# Antibody mutations at the interface with a Schumannella A/B barrel protein

The target is a stress-response A/B barrel domain-containing protein from Schumannella.

Target sequence: MLRHVLIFTLKSDDPTEKAHQVAEIRAKLVGLMDVIPEIKRMDVPADSTGIPRNGDFAIDSDFDDAAGLQAYIDHPAHVEVAKFIGTLVASRAAIDFTL

Starting antibody Fv, numbered sequentially along its heavy (H:) and light (L:) chains: VH: EVQLVESGGGLIQPGGSLRLSCAASGLIDDYYHTSWVRQAPGKGLEWVSVIAFFDFTYYADSVKGRFTISRDNSKNTLYLQMNSLRAEDTAVYYCARTFRSDDSWGQGTLVTVSS VL: DIQMTQSPSSLSASVGDRVTITCQASQDNVKRTNWYQQKPGKAPKLLIYDPNRLQTGVPSRFSGSGSGTDFTFTISSLQPEDIATYYCQQIYRGHFTFGQGTRLEIK

Modelled complex:
Amino acid sequence: MLRHVLIFTLKSDDPTEKAHQVAEIRAKLVGLMDVIPEIKRMDVPADSTGIPRNGDFAIDSDFDDAAGLQAYIDHPAHVEVAKFIGTLVASRAAIDFTL
Amino acid sequence: EVQLVESGGGLIQPGGSLRLSCAASGLIDDYYHTSWVRQAPGKGLEWVSVIAFFDFTYYADSVKGRFTISRDNSKNTLYLQMNSLRAEDTAVYYCARTFRSDDSWGQGTLVTVSS
Amino acid sequence: DIQMTQSPSSLSASVGDRVTITCQASQDNVKRTNWYQQKPGKAPKLLIYDPNRLQTGVPSRFSGSGSGTDFTFTISSLQPEDIATYYCQQIYRGHFTFGQGTRLEIK
């Protein structure tokens, strides 16, 4: 099992706009499970605390192995979702690790 | 809560074409997976096609190459272009918007393909 | 292409009985499985999604379970109004395939 974790900061400073953006991002990412069976789990939590150095939301996902992760990364539906997320975020960080 | 109304069904000869429409009372944009599902008289449900976010489309093998799903978000309308129709395409055609707990279906429109 | 086997194709049971319907997919669909009820002349109605979540307004006697390729739908105590045809739906690589259905009757 390979865990794929990203943390994002949104460009927006408006809490209401951020909540709407995270909800839309979550719907699109979770919806990829209908077309990309290599995604074994997809969670998109929002930051609950508001601590200034925290990101705004995360991708917390599981894949069987590196080949499954690569299939997800290269999938055309993921490419479009990634572009959409890219228009909204100021920064991202990622870690991939085995369980 | 979205209401869906299909139209465009009718009687057509084999080899003919029809375009079905599905008018929605709410958004059917790239955020929702919106489908066509058909049911031949006295038979089970058969999924036909889906349009997903960013207009990605998927088709059942029985219709691939003959049917085209599309949508016009400015009109909240889903379409199914059906070409090269066959007798086995005779069915009630439903449009459906389903995503997780979302469950909206139209009343269906009958397509009869007969000589 | 996902292939699906829904069993049984028809079923007769008494009020109060426990009813079980199964659905088996040819591919692991990562729990992307739904259950629908259809009464004659009506559009299908979602009962269970993601294979164990009960839709709002659906009685608690309905339930679903399963993972991998094997999924089960249960009515814990059959009621007269449960006469219908039941369908599983499996989702895999954009295909939203229905099982062939189970016609349920009260004897």
């Amino acid at each position: 099992m390979l865990r794929h974790v990203l943390i994002f900061t949104l460009k927006s400073d408006d809490p209401t706009e951020k909540a709407h953006q995270v909800a839309e991002i979550r719907a699109k990412l979770v919806g990829l499970m209908d077309v990309i069976p290599e995604i074994k789990r997809m969670d998109v939590p929002a930051d609950s605390t508001g601590i200034p150095r925290n990101g705004d939301f995360a991708i917390d996902s599981d894949f069987d192995d590196a080949a499954g992760l690569q299939a997800y990364i290269d999938h055309p539906a993921h490419v479009e979702v990634a572009k959409f997320i890219g228009t909204l975020v100021a920064s991202r960080a990622a870690i991939d690790f085995t369980l | 809560e979205v209401q869906l109304v299909e139209s465009g069904g009718g009687l057509i000869q084999p080899g003919g074409s029809l375009r079905l429409s599905c008018a929605a009372s709410g958004l059917i944009d790239d955020y929702y997976h919106t489908s066509w599902v058909r049911q031949a008289p006295g038979k089970g449900l058969e999924w036909v096609s889906v349009i997903a976010f960013f207009d990605f489309t998927y088709y059942a093998d029985s219709v691939k190459g003959r049917f085209t799903i599309s949508r016009d978000n400015s009109k909240n309308t889903l379409y199914l272009q059906m070409n090269s129709l066959r007798a086995e395409d005779t069915a009630v055609y439903y449009c459906a918007r389903t995503f997780r707990s979302d469950d909206s279906w139209g009343q269906g429109t009958l397509v009869t393909v007969s000589s | 292409d996902i292939q699906m086997t829904q069993s049984p194709s028809s079923l007769s049971a008494s009020v109060g009985d426990r009813v079980t319907i199964t659905c088996q997919a040819s591919q692991d669909n990562v729990k992307r499985t739904n259950w629908y009820q259809q009464k004659p002349g009506k559009a299908p109605k979602l009962l269970i999604y993601d294979p164990n979540r009960l839709q709002t307004g659906v009685p608690s006697r309905f339930s679903g379970s399963g993972s991998g390729t094997d999924f089960t739908f249960t009515i814990s105590s059959l009621q007269p109004e449960d006469i219908a045809t039941y369908y599983c739906q499996q989702i895999y690589r954009g295909h939203f395939t229905f099982g062939q259905g189970t016609r349920l009757e009260i004897k």

All structures and binding outcomes described here are computational predictions rather than measurements.

## Aromatic residues along the target helices

Trial 1 introduces H:Y58V + L:F96I and is predicted to destabilize the complex greatly. In the starting design, H:Tyr58 rests against target Val35 and L:Phe96 against target Asp34. The variant cannot be placed reliably on the target. Smaller, branched side chains may fail to fill the space left by the rings, although neither mutation can be blamed alone.

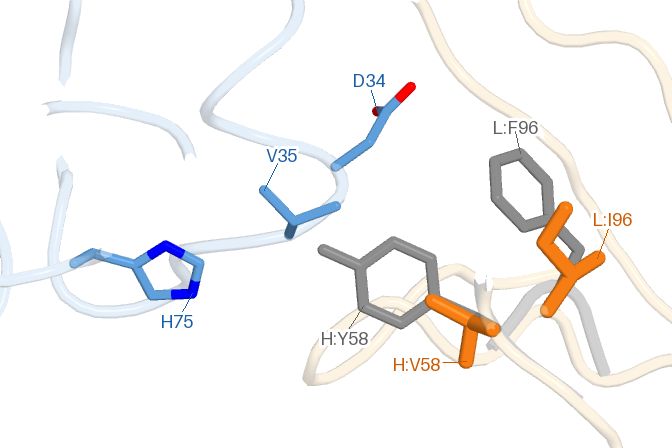
H:Y58V + L:F96I overlaid on the earlier design's pose, with old side chains in gray, new ones in orange and target Asp34, Val35 and His75 in blue. Dashes in these pictures mark polar contacts in a single prediction; the discussion ignores those that don't recur across predictions.

With H:F56W in trial 2, the modelled interaction gets much weaker. H:Phe56 lies against the helical target residues Pro76, Ala77 and Glu80, and the larger indole may not fit there. No dependable structure emerges to confirm this, and the starting design remains the running best.

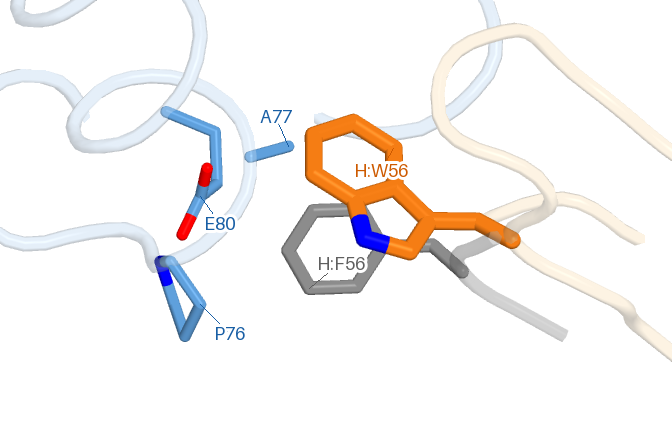
H:F56W beside target Pro76, Ala77 and Glu80.

Trial 3, L:F96Y, is predicted to stabilize the complex. Tyrosine keeps the ring contact with target Asp34 and adds a hydrogen bond to it. The gain probably comes from giving the acidic residue a hydroxyl donor with little change in shape. The mutation is carried forward into the running best.

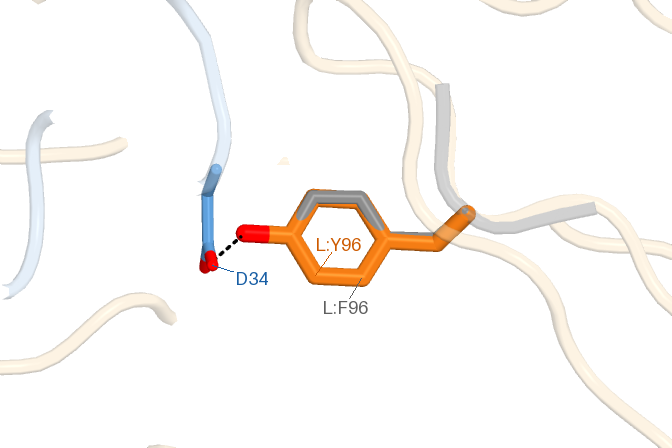
L:F96Y beside target Asp34.

## The Asp34 to Lys40 stretch and the Glu80 helix of the target

In trial 4, L:G94S gives a far poorer predicted binder. L:Gly94 forms a backbone-to-backbone hydrogen bond with target Asp34, whereas the serine variant has no well-defined binding mode. Serine offers the same backbone groups, so its side chain may crowd the site or disfavor a loop conformation open to glycine.

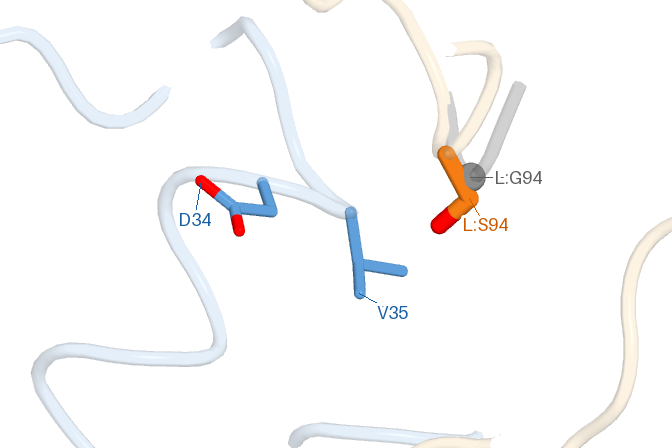
L:G94S near target Asp34 and Val35.

Trial 5 combines L:V30I + L:I91L, a pair predicted to be very harmful. Beforehand, L:Val30 touches target Pro37 and Lys40, while L:Ile91 meets target Asp34. Afterwards the antibody's placement is uncertain. Both mutations preserve hydrophobic character, which suggests that size or branching matters at one or both positions.

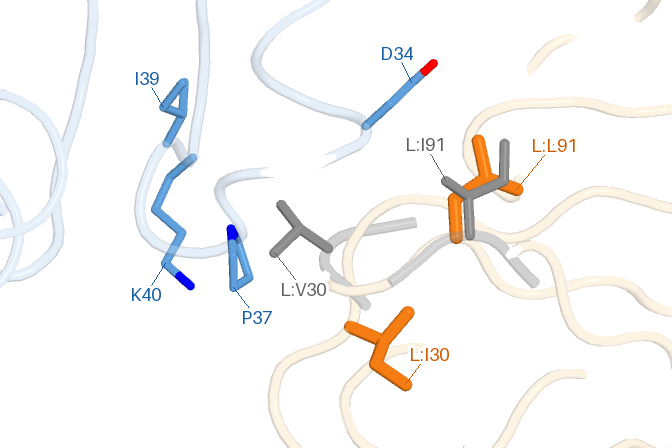
L:V30I + L:I91L with target Asp34, Pro37, Ile39 and Lys40.

Under H:F54M + L:R93I in trial 6, the modelled interaction weakens sharply. H:Phe54 had contacted target Lys28, Glu80, Val81 and Phe84. L:Arg93 had a salt bridge to target Glu38, a contact with Pro37 and a backbone hydrogen bond with Asp34. Methionine lacks the ring and isoleucine the charge, but the variant yields no trustworthy structure, and the two effects are not separated.

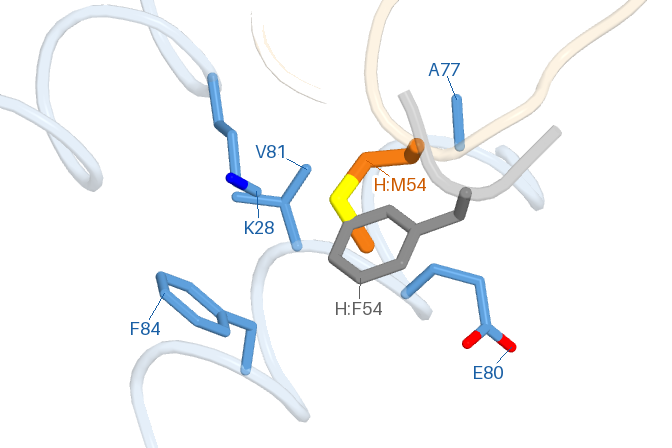
H:F54M overlaid on the earlier design's pose, among target Lys28, Ala77, Glu80, Val81 and Phe84.

Trial 7, H:F56N, is predicted to destabilize the complex. Asparagine gains a hydrogen bond to target Glu80 but gives up the phenyl ring's packing across Pro76, Ala77 and Glu80. Taken with the tryptophan result, this suggests that the helix surface suits a nonpolar side chain of about phenylalanine's size.

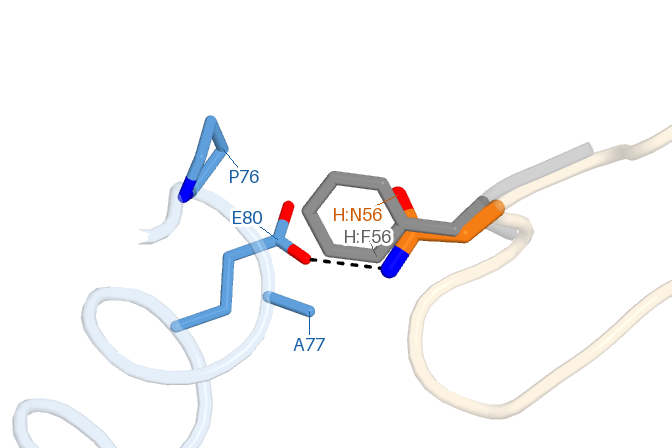
H:F56N beside target Pro76, Ala77 and Glu80.

With L:V30N in trial 8, the modelled interaction gets stronger. Valine touched target Pro37 and Lys40; asparagine keeps only the Lys40 contact and adds a hydrogen bond to the backbone of target Ile39. Loops often leave backbone groups free for a partner, which may explain why an amide suits this spot. L:V30N joins L:F96Y in the running best.

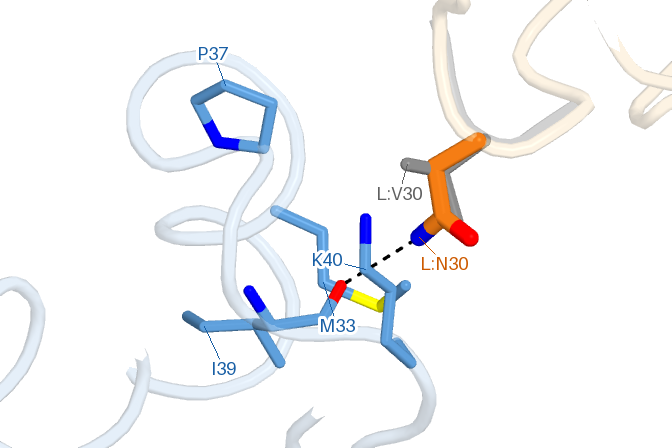
L:V30N with target Met33, Pro37, Ile39 and Lys40.

## The edges of CDR-L3 and CDR-H1

Trial 9 makes L:H95K, which is predicted to be harmful. Neither histidine nor lysine touches the target consistently, so the contacts do not explain the result. An indirect effect on the neighboring L:Gly94 and L:Tyr96 is possible.

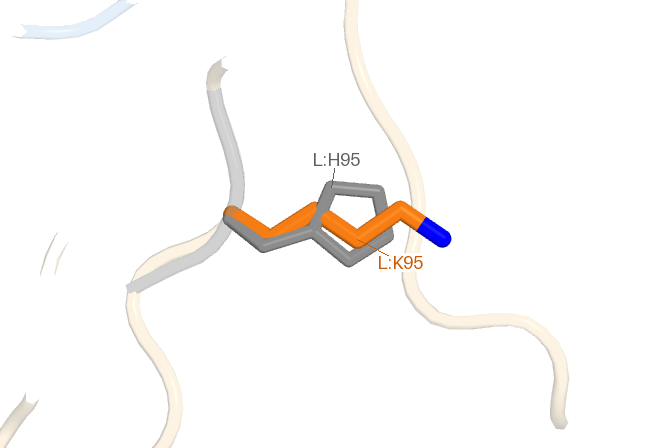
L:H95K, with no target residue near enough to be drawn.

In trial 10, H:Y31R yields a poorer predicted binder. Arginine lies against target Glu24 and Ala27, just as tyrosine did, and forms no salt bridge with the glutamate. The unchanged contacts leave the loss unexplained, though a flexible, charged side chain may cost more to hold in place than a ring.

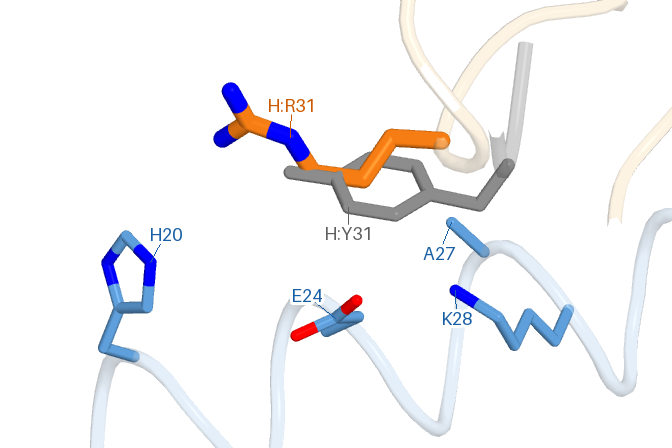
H:Y31R near target His20, Glu24, Ala27 and Lys28.

## The surface around target Gly31 and Pro37

Trial 11, H:H33R + H:F99P, is predicted to destabilize the complex severely. H:His33 touched target Gly31 and Asp34 and hydrogen-bonded to the latter. Arginine still touches both, with a salt bridge to Asp34 and a hydrogen bond to the Gly31 backbone. Proline, however, loses the contacts of H:Phe99 with target Val30 and Gly31, and the antibody shifts position. The lost ring, a constrained CDR-H3 backbone or the bulk of arginine could each be responsible.

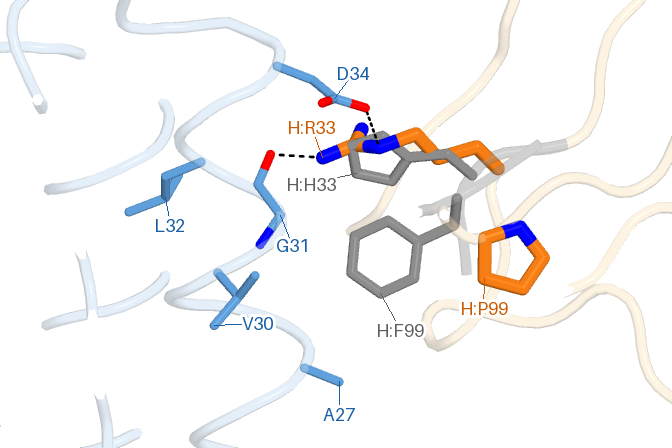
H:H33R + H:F99P with target Ala27, Val30, Gly31, Leu32 and Asp34.

After L:Y92R in trial 12, the modelled interaction is far weaker. Both side chains touch target Pro37, so the contacts alone do not account for so large a change. Aromatic faces often pair well with proline rings, and arginine may be a poor substitute in that role.

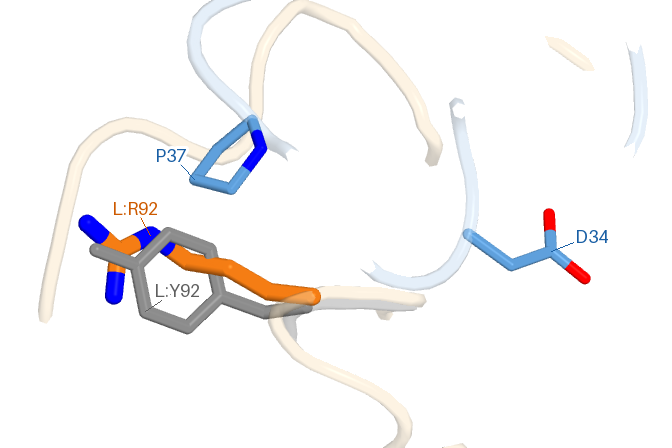
L:Y92R near target Asp34 and Pro37.

Trial 13 pairs H:H33G + L:G94Y and gives a much poorer predicted binder. The first mutation removes the side chain that met target Gly31 and Asp34, while the second adds a large ring where the antibody backbone bonds to Asp34. No reliable arrangement of the complex results. Crowding at L:94 would agree with trial 4, but a cavity at H:33 could also contribute.

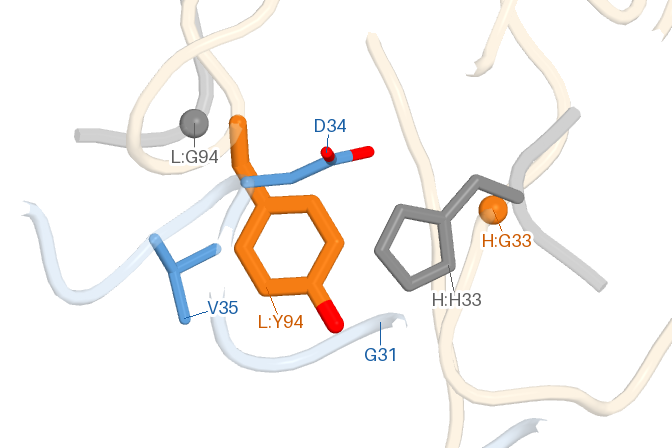
H:H33G + L:G94Y overlaid on the earlier design's pose, with target Gly31, Asp34 and Val35.

## The tip of CDR-H2

In trial 14, H:F54K is predicted to be harmless, leaving the interaction about the same. Phenylalanine reached target Lys28, Glu80, Val81 and Phe84, whereas lysine touches only Glu80, without a salt bridge. The adjacent H:Phe53 gains a contact with target Glu80 and loses its contact with Gly31, an adjustment that may partly compensate. The running best keeps H:Phe54.

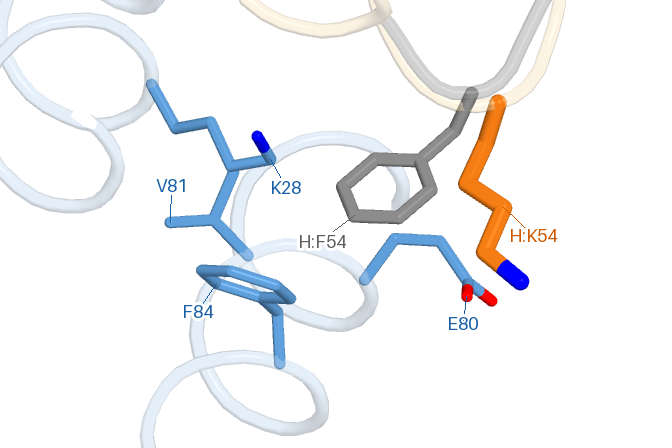
H:F54K among target Lys28, Glu80, Val81 and Phe84.

## The side chains surrounding target Asp34

Trial 15, L:Y96R, is predicted to destabilize the complex. Tyrosine both pressed against target Asp34 and hydrogen-bonded to it, and arginine replaces these contacts with a salt bridge. Charge pairing apparently does not repay the loss of the ring and its hydroxyl.

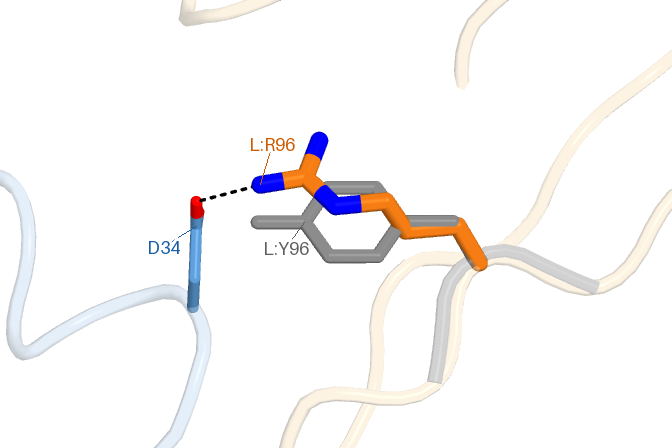
L:Y96R beside target Asp34.

With L:Y96K in trial 16, the modelled interaction gets weaker. Lysine likewise trades tyrosine's packing and hydrogen bond for a salt bridge to target Asp34. That aspartate has had a positive partner in L:Arg32 from the start, so another cation may add little while being costly to strip of water.

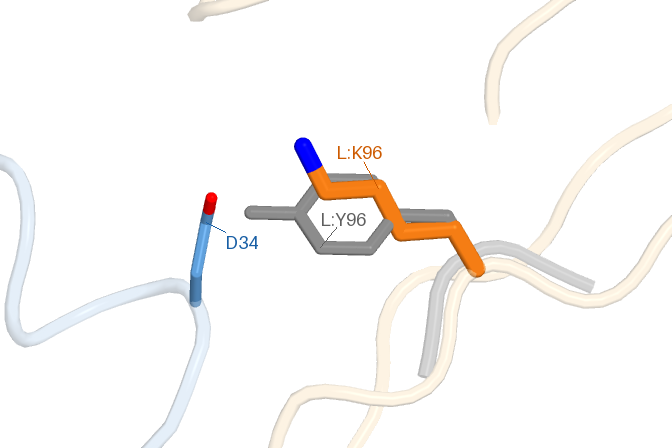
L:Y96K beside target Asp34.

Trial 17 combines H:H33F + H:S101G, a pair predicted to be helpful. Phenylalanine keeps histidine's contacts with target Gly31 and Asp34 but loses the hydrogen bond, while H:101 has no lasting target contact before or after. The phenyl ring may fit better over the small glycine, or the mutation in CDR-H3 may let that loop settle differently. Neither is tested alone, and both enter the running best.

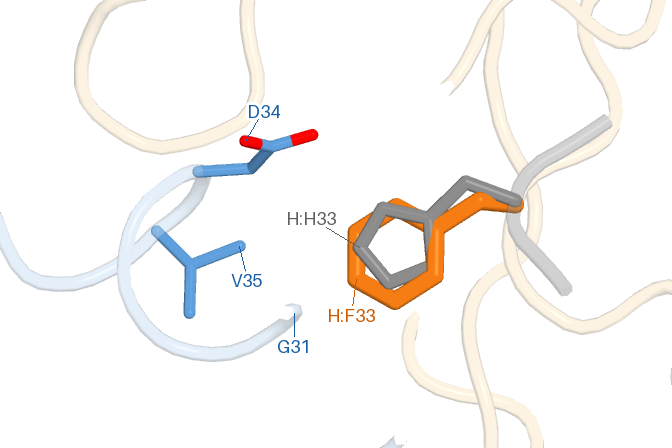
H:H33F with target Gly31, Asp34 and Val35.

## The interface as a whole

The overall best design carries H:H33F + H:S101G + L:V30N + L:F96Y. It is a far better predicted binder than the starting antibody, and its interface is modelled with confidence.

Its sequence is: VH: EVQLVESGGGLIQPGGSLRLSCAASGLIDDYYFTSWVRQAPGKGLEWVSVIAFFDFTYYADSVKGRFTISRDNSKNTLYLQMNSLRAEDTAVYYCARTFRGDDSWGQGTLVTVSS VL: DIQMTQSPSSLSASVGDRVTITCQASQDNNKRTNWYQQKPGKAPKLLIYDPNRLQTGVPSRFSGSGSGTDFTFTISSLQPEDIATYYCQQIYRGHYTFGQGTRLEIK

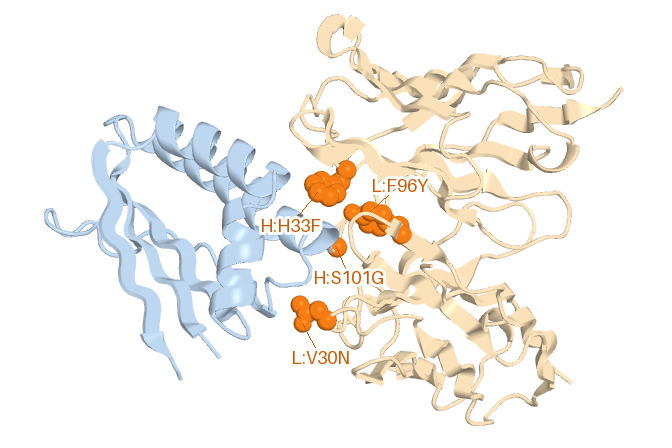
The whole final complex, with the target in pale blue, the antibody in pale orange and side chains that differ from the start as orange spheres.

The predictions favor a binder that surrounds target Asp34 with varied partners. L:Arg32 supplies the salt bridge, L:Tyr96 a ring and a hydrogen bond, and L:Gly94 a backbone hydrogen bond, while L:Ile91, H:Phe33 and H:Phe99 add nonpolar packing. Along the adjoining target loop, the favored design places an aromatic L:Tyr92 on Pro37, a positive L:Arg93 opposite Glu38 and the small amide of L:Asn30 at the Ile39 backbone.

Across the target helices, the predictions favor mostly aromatic side chains. H:Phe53 covers Lys28, Gly31, Leu32 and Val81, H:Tyr58 meets Val35, and phenylalanine is preferred at H:56 over both tryptophan and asparagine. H:54 accepts lysine despite the broad contacts of its ring, so extensive contact need not make a residue essential.

The models argue against adding a side chain at L:94, placing lysine at L:95, or replacing the tyrosines at H:31, L:92 and L:96 with positive residues. Among the single mutations, a new polar bond is predicted to help when some or all of the existing packing survives, and to be a poor exchange when it costs an aromatic contact.